The target was an Arm DNA-binding domain-containing protein from Gammaproteobacteria.

Target sequence: MPRLAIPLSDLKCRTAKPRDRAYKLFDGGGMYLYVAPSGSKTWRLRYFKLNGKEGTLIIGKYPIVSLAVARTKRDEAKALLLDNLDPMEEKQKAKIAAQRASLLFETVA

Starting minibinder sequence: HEEYFENDDDDPESRRDRAAFERARAVIIGFKNGTASFDELMRVYREFSRRMGPAQFMYLLRHL

Structure prediction before any mutation:
């Protein structure tokens, strides 16, 4: 009930300062900005699986990935869930496929 | 604004999200097998969707 957070603003994301311990700034829908002690800021999406386990999708680093782009990628991940696809597994599959494609074409001169 | 310390799974908001998920999962299963009411389903829909969004609830509803 009291979970409903005020959505993030670009200002909040930009001005968030590192602390001695990592912390999260929640945007809603399971997405948050993870602020590491190093100052690294990473968009993450928490989601639940049918078997009761949870996943955490790494969307990308702020500010390279803006708040608006992060929200779009969150919505894409939710669409995968609705198709009964695991966003983490789909991201890993795409990464492996891209690596294989690179190896196959790397020696072409 | 909400903050969390060092571990994703161990902050109070993450524990509340987990609790909302477990209630929603149980009620969805019960609704599909006739042991939970539509009123109970709507209650967990509102509770869970407020935290995790309606798309994640629809995912559970469709595939559980």
């Amino acid at each position: 009930m009291p979970r409903l957070a005020i959505p993030l603003s670009d200002l909040k994301c930009r001005t968030a300062k590192p602390r001695d311990r990592a912390y999260k700034l929640f945007d809603g829908g399971g997405m948050y900005l993870y602020v590491a002690p190093s100052g690294s800021k990473t968009w993450r999406l928490r989601y639940f699986k049918l078997n009761g386990k949870e996943g955490t999708l790494i969307i990308g680093k702020y500010p390279i990935v803006s708040l608006a782009v992060a929200r779009t990628k969150r919505d894409e991940a939710k669409a995968l869930l609705l198709d009964n696809l695991d966003p983490m597994e789909e991201k890993q599959k795409a990464k492996i496929a891209a690596q294989r494609a690179s190896l196959l074409f790397e020696t072409v001169a | 604004h909400e903050e969390y310390f060092e571990n994703d799974d161990d902050d109070p908001e993450s524990r509340r999200d987990r609790a909302a998920f477990e209630r929603a999962r149980a009620v969805i299963i019960g609704f599909k097998n006739g042991t939970a009411s539509f009123d109970e389903l709507m209650r967990v829909y509102r509770e869970f969707s407020r935290r995790m969004g309606p798309a994640q609830f629809m995912y559970l509803l469709r595939h559980l």

Every structure and outcome described here was predicted by computation, and none was measured.

Trial 1 made the mutation F21->M in the first helix of the binder, where the phenylalanine rested against target F48 and G52. The variant scored far below the starting design. Methionine still reached target F48 but no longer met G52, and nearby binder R18 lost its own contact with target F48. Binder S14 and H63 each gave up a backbone hydrogen bond, while M52 and A55 made new contacts with the target helix bearing K78 and L82. A flexible, narrow side chain probably covered this surface less well than a broad, rigid ring.

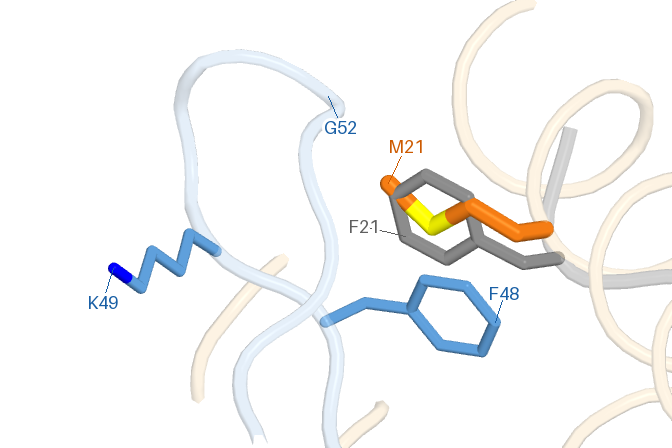
F21->M beside target F48, K49 and G52, with the old side chain in gray, the new one in orange and target residues in blue. Only one of the repeated predictions is pictured each time, with dashes for its possible hydrogen bonds; the discussion ignores those that don't recur across predictions.

Trial 2 introduced Y4->E in the binder's N-terminal loop, at a tyrosine with no persistent target contact. The predicted effect was neutral, and the starting design remained the current lead. Glutamate found no lasting partner either, which suggested that neither a ring nor a negative charge contributed much here.

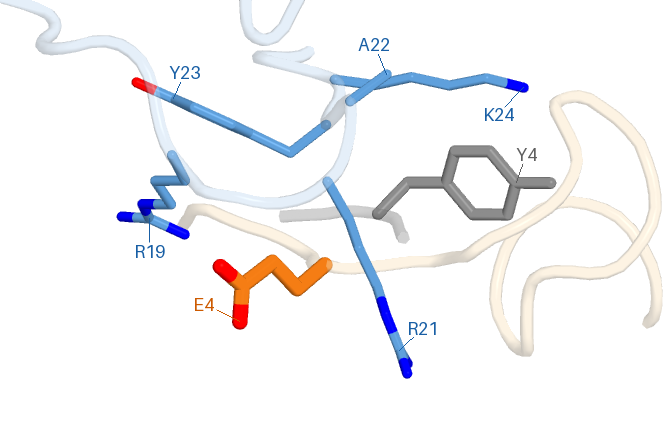
Y4->E with target R19, R21, A22, Y23 and K24.

In trial 3, L64->F replaced the binder's C-terminal leucine, which lay against target L50. This was predicted to destabilize the complex severely. The variant could not be placed on the target with confidence, so its contacts could not be interpreted. Both side chains are hydrophobic, and one possibility was that the larger, stiffer ring could not fit against target L50 as leucine had.

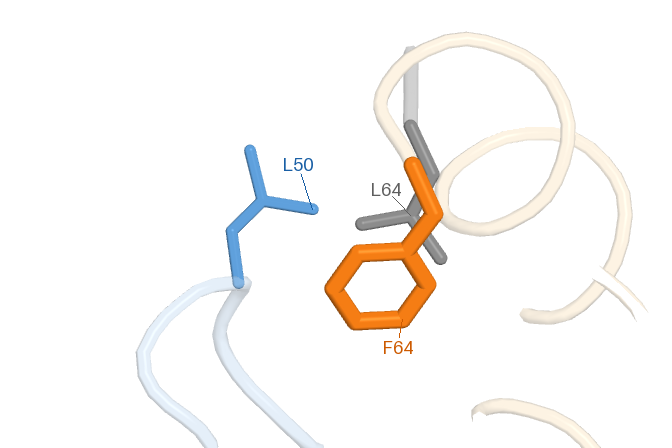
L64->F next to target L50.

Trial 4 tested E6->D, shortening an acidic side chain in the binder's N-terminal loop that had no stable partner on the target. The variant scored about level with the current lead and was not kept. Aspartate likewise stayed clear of the target. Binder E13 lost its contact with target F26, apparently at little cost.

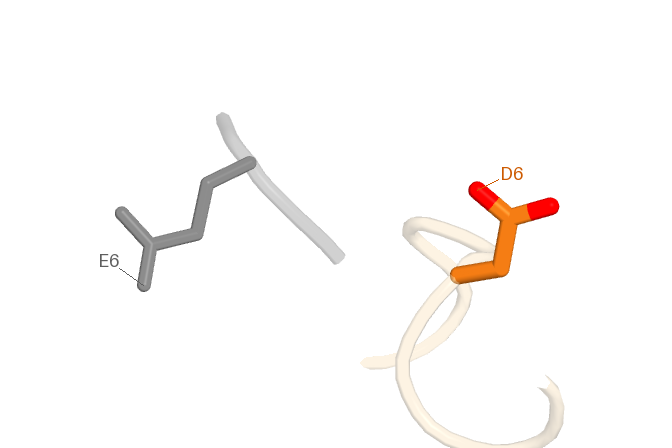
E6->D, with the earlier binder superimposed on the variant's pose and no target residue near enough to draw.

The mutation in trial 5 was A55->R, in the third helix of the binder, where alanine sat against target K78. Its predicted effect was negative. Arginine touched the same lysine and gained no other partner. Placing a long, positively charged side chain beside another was a likely liability at a site that a small, neutral methyl group had already served.

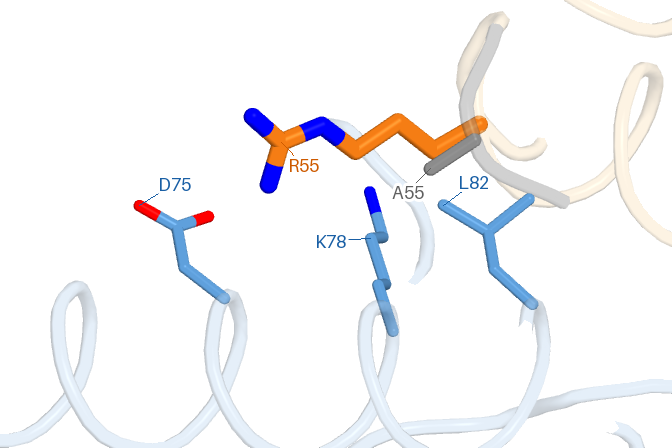
A55->R facing target D75, K78 and L82.

Trial 6 examined H63->Y near the end of the binder's third helix. The histidine contacted target L50 and N84 and formed a hydrogen bond with the backbone of target L82. The variant scored above the starting design and became the current lead. Tyrosine preserved all of these interactions and also packed against target L82 and D83. The larger aromatic side chain probably covered more of this partly hydrophobic patch at the end of the target helix, without sacrificing the hydrogen bond.

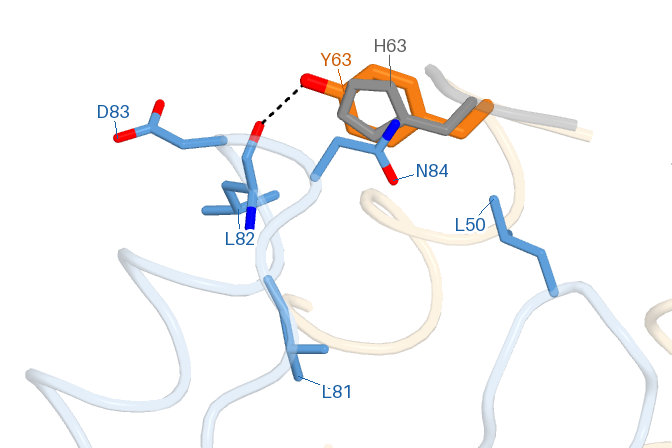
H63->Y among target L50, L81, L82, D83 and N84.

Trial 7 applied R50->Q to the second helix of the binder, where the arginine had leaned on target L4. Predicted stability was essentially unchanged, so the current lead kept its arginine. Glutamine touched target P2 instead. Exchanging one contact near the target's N terminus for another seemed to matter little, as did removing the positive charge.

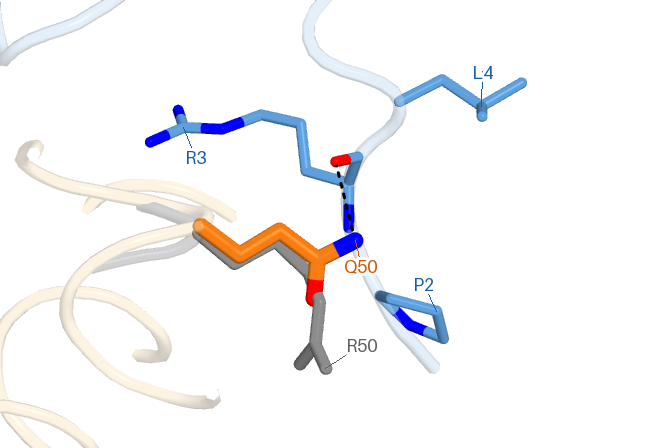
R50->Q near target P2, R3 and L4.

In trial 8, Q56->N shortened a side chain in the binder's third helix. In the current lead, this glutamine packed against target Y47 and made hydrogen bonds to the backbone of target G29, R46 and F48. The mutation was predicted to stabilize the complex and was carried forward together with H63->Y. Asparagine retained the Y47 contact but, of the hydrogen bonds, only the one to target F48. Meanwhile, binder R51 gained a contact with target F26 and a backbone-to-backbone hydrogen bond with target G29, although binder R50 came close to the similarly charged target R3. The shorter amide may have let the binder's second helix settle more snugly while still anchoring the third to the target strand. A residue could thus make fewer hydrogen bonds of its own and still yield a better predicted interface.

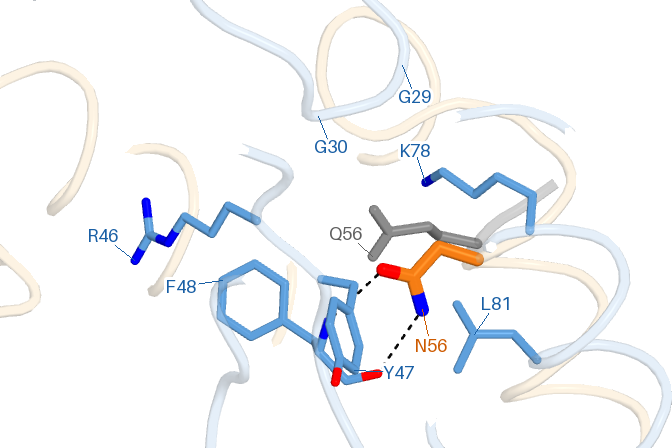
Q56->N with target G29, G30, R46, Y47, F48, K78 and L81.

Trial 9 made G53->S between the binder's second and third helices, at a glycine that only grazed target G29. The predicted effect was strongly negative. Serine made the same marginal contact, and farther away binder S14 lost its backbone hydrogen bond to target R46. The local contacts did not explain so large a change. Glycine can adopt backbone angles that are unfavorable for other residues, and the turn between the helices may have depended on that freedom.

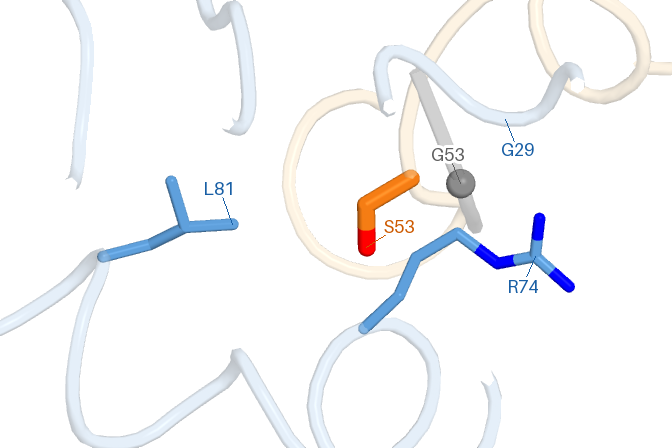
G53->S near target G29, R74 and L81, with the earlier binder superimposed on the variant's pose.

Trial 10 returned to the binder's first helix with F21->K, replacing the ring that lay on target F48 and G52. The variant scored far below the current lead. No reliable binding arrangement emerged for it. Lysine is flexible like methionine and also carries a charge that is costly to bury, so it was probably a poor substitute for a ring on this nonpolar surface.

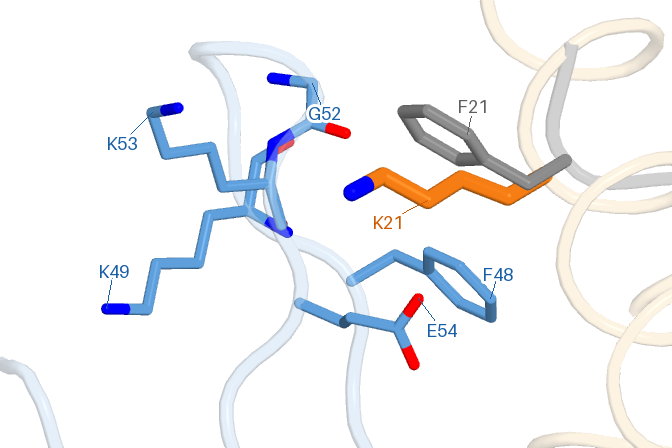
F21->K with target F48, K49, G52, K53 and E54, the variant being superimposed on the earlier design's pose.

The mutation in trial 11, F5->E, removed a phenylalanine in the binder's N-terminal loop that touched target I58. It was predicted neither to stabilize nor to destabilize the complex appreciably, and it was not retained. Glutamate gave up the I58 contact and formed a salt bridge with target R44. The ionic pair may have offset the lost hydrophobic contact, or both may have been worth little in a peripheral loop.

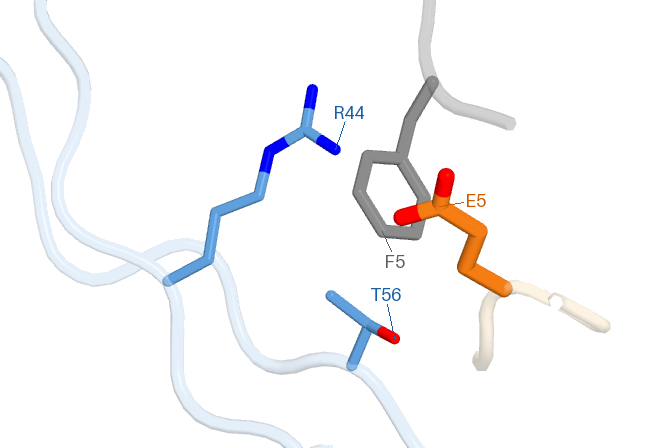
F5->E beside target R44 and T56, with the earlier binder superimposed on the variant's pose.

Trial 12 introduced D17->Q in the binder's first helix, where aspartate formed a salt bridge with target R46 and lay against target F48. The mutation was predicted to destabilize the complex markedly. Glutamine kept the F48 contact but replaced the salt bridge with a hydrogen bond. Binder S14 also lost its backbone hydrogen bond to target R46, and binder R51 left target F26, which binder E13 now touched. The negative charge was probably important for holding target R46, particularly with the positive binder R18 nearby, although glutamine's extra length could also have contributed.

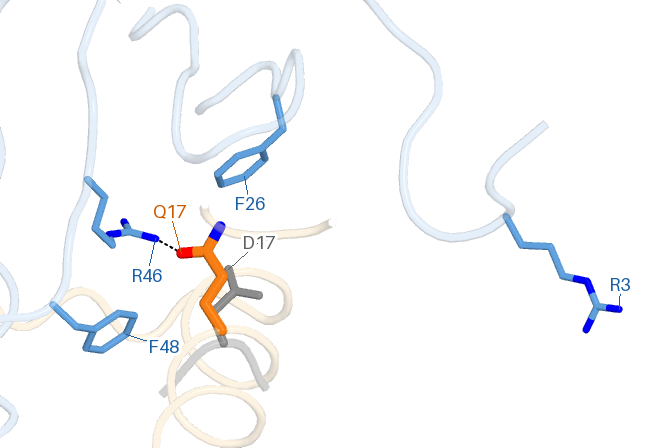
D17->Q with target R3, F26, R46 and F48.

In trial 13, F21->L put a branched aliphatic side chain in place of the binder ring that contacted target F48 and G52. The predicted effect was negative. Leucine maintained both contacts, and binder R25 gained a contact with target G52 and a hydrogen bond to the backbone of target L50. Binder R51, however, approached the positively charged target R46. The penalty was smaller than with methionine or lysine. Together, these variants suggested that compact hydrophobic bulk could do part of the job, while a flat aromatic ring suited the site best.

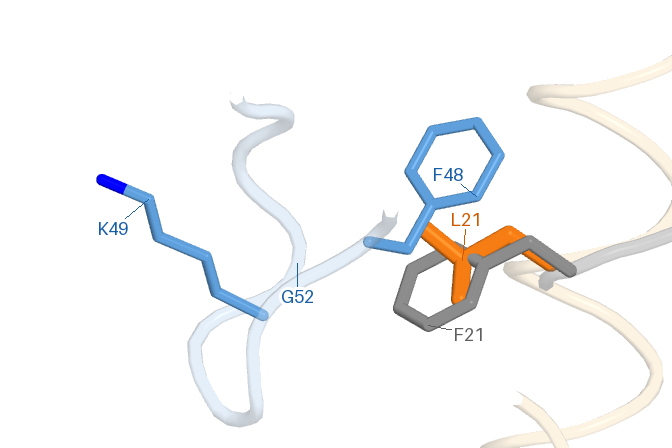
F21->L beside target F48, K49 and G52.

Trial 14 reversed a charge in the binder's first helix with E13->K. In the current lead, the glutamate made only glancing contact with target R3. The variant scored far below that design. Its position on the target was too uncertain for contacts to be assigned. Because this part of the binder faced a basic region including target R3, K24 and R46, electrostatic repulsion was a plausible cause, even though the original side chain had made so little direct contact.

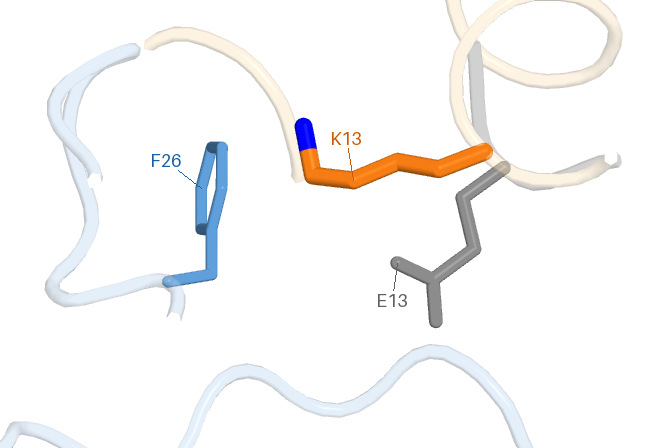
E13->K near target F26, with the variant superimposed on the earlier design's pose.

Trial 15 tested D11->K in the loop preceding the binder's first helix, where aspartate formed a salt bridge with target K24. A large negative effect was predicted. Lysine had no lasting target contact, and the binder shifted position. Binder S14 lost its hydrogen bonds to target K24 and R46, and new packing by binder D17, M52 and L60 did not make up the difference. Turning an attractive charge pair into a repulsive one probably loosened the surrounding polar network.

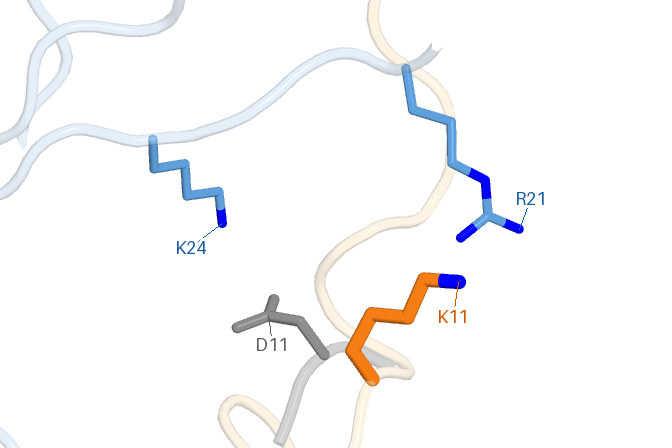
D11->K with target R21 and K24.

In trial 16, F5->Y added a hydroxyl group to the binder loop residue that rested on target I58. The variant scored about the same as the current lead, which stayed in place. Tyrosine kept the I58 contact and also touched target R44. As with glutamate at this position, reaching R44 brought no clear advantage, consistent with a tolerant site at the edge of the interface.

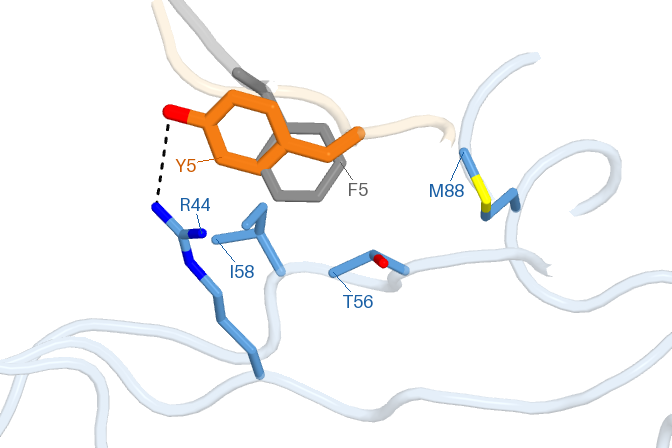
F5->Y with target R44, T56, I58 and M88, the earlier binder being superimposed on the variant's pose.

Trial 17 made N56->V in the binder's third helix, replacing the asparagine that packed against target Y47 and hydrogen-bonded to the backbone of target F48. This was predicted to destabilize the complex. Valine lost both interactions and touched target K78 instead, and the binder moved on the target. Binder F48 separated from target F48, and binder S14 lost its hydrogen bond to target K24 and its backbone bond to target R46. Valine's side chain cannot form hydrogen bonds, and its branching close to the backbone is poorly suited to helices. Taken with the glutamine comparison, the result suggested that this position needed both a short reach and a polar group able to engage the target backbone.

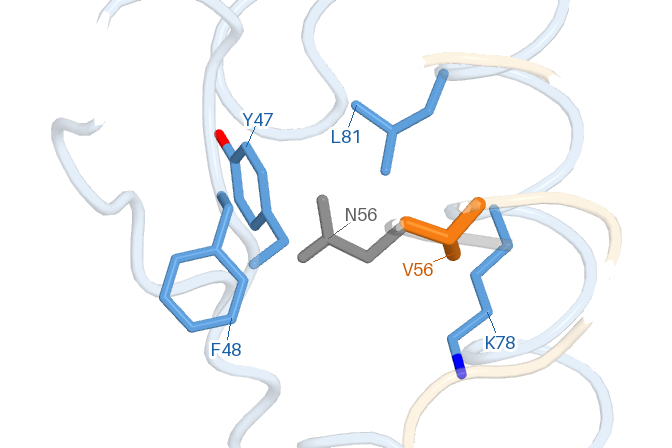
N56->V among target Y47, F48, K78 and L81.

The mutation in trial 18 was L60->G, also in the binder's third helix, at a leucine that only lightly brushed target F48, K49 and L50. The variant scored well below the current lead, a large drop. Glycine remained marginally in touch with the same residues, but the binder changed position and its S14 lost its hydrogen bonds to target R46. The leucine's direct contacts seemed too slight to explain the outcome. More likely, removing its bulk and inserting a residue that weakens helices disturbed the binder structure supporting the interface.

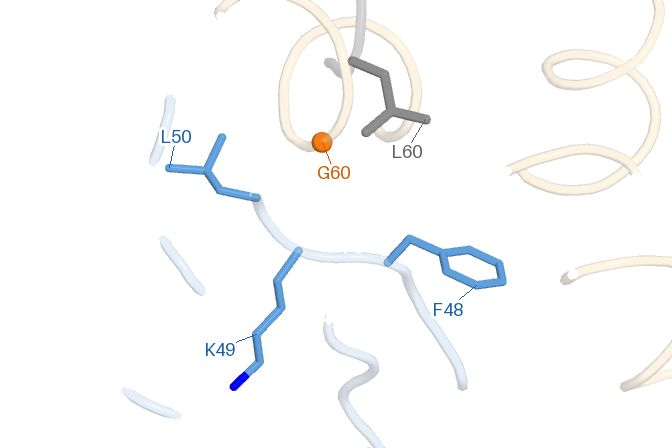
L60->G near target F48, K49 and L50.

Trial 19 examined E13->D, shortening the glutamate in the binder's first helix that just reached target R3. The predicted effect was negligible, and the mutation was not adopted. Aspartate made no persistent target contact, and binder R50 was no longer close to target R3. Set beside the lysine variant, this suggested that the charge at position 13 mattered more than side-chain length or any particular contact.

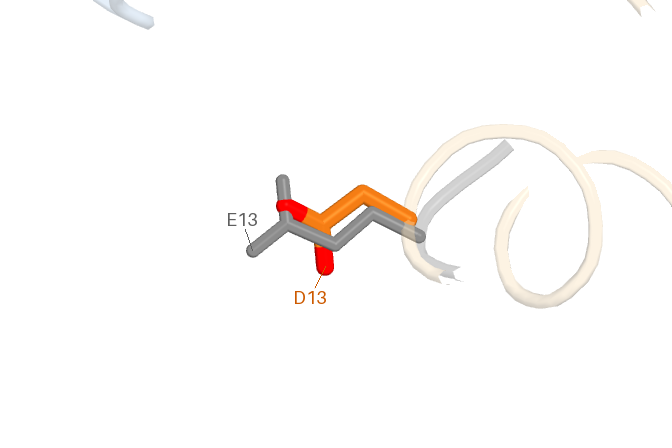
E13->D, with no target residue close enough to be shown.

The best design overall was the lead established in trial 8, carrying H63->Y + Q56->N. It scored far above the starting design, and its interface was predicted with confidence.

Final binder sequence: HEEYFENDDDDPESRRDRAAFERARAVIIGFKNGTASFDELMRVYREFSRRMGPANFMYLLRYL

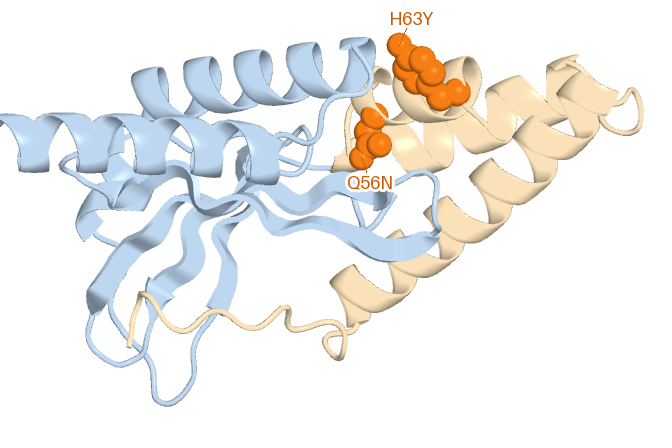
The final complex, with the target in pale blue, the binder in pale orange and the side chains that differ from the starting design as orange spheres.

The predictions favored a binder that combined hydrophobic packing around target F48 and L50 with acidic residues facing target K24 and R46. Target F48 was a central contact, met by binder D17, R18, F21, F48 and M52. Position 21, which also covered target G52, did best with an aromatic ring, as leucine, methionine and lysine all scored lower. On the polar side, the models favored aspartate at binder positions 11 and 17 for salt bridges to target K24 and R46, respectively. Binder S14 hydrogen-bonded to both of those residues and lost some of these bonds in many low-scoring variants, although it was not itself mutated. Either acidic residue was acceptable at position 13.

Along the binder's third helix, the predictions favored the small, neutral alanine at position 55 against target K78 and a short amide at position 56 to engage the backbone of target F48. They also favored tyrosine at position 63 against target L50, L82 and N84, and leucine over phenylalanine at position 64. Binder G53 and L60 appeared worth preserving despite their slight contacts, probably for their roles in the binder's own shape. Positions 4, 5, 6 and 50 tolerated the substitutions tried but offered no clear gain. The main changes to avoid, according to the predictions, were new positive charge at binder positions 11, 13, 21 or 55, removal of the acid at 17, loss of the ring at 21 and a nonpolar side chain such as valine at 56.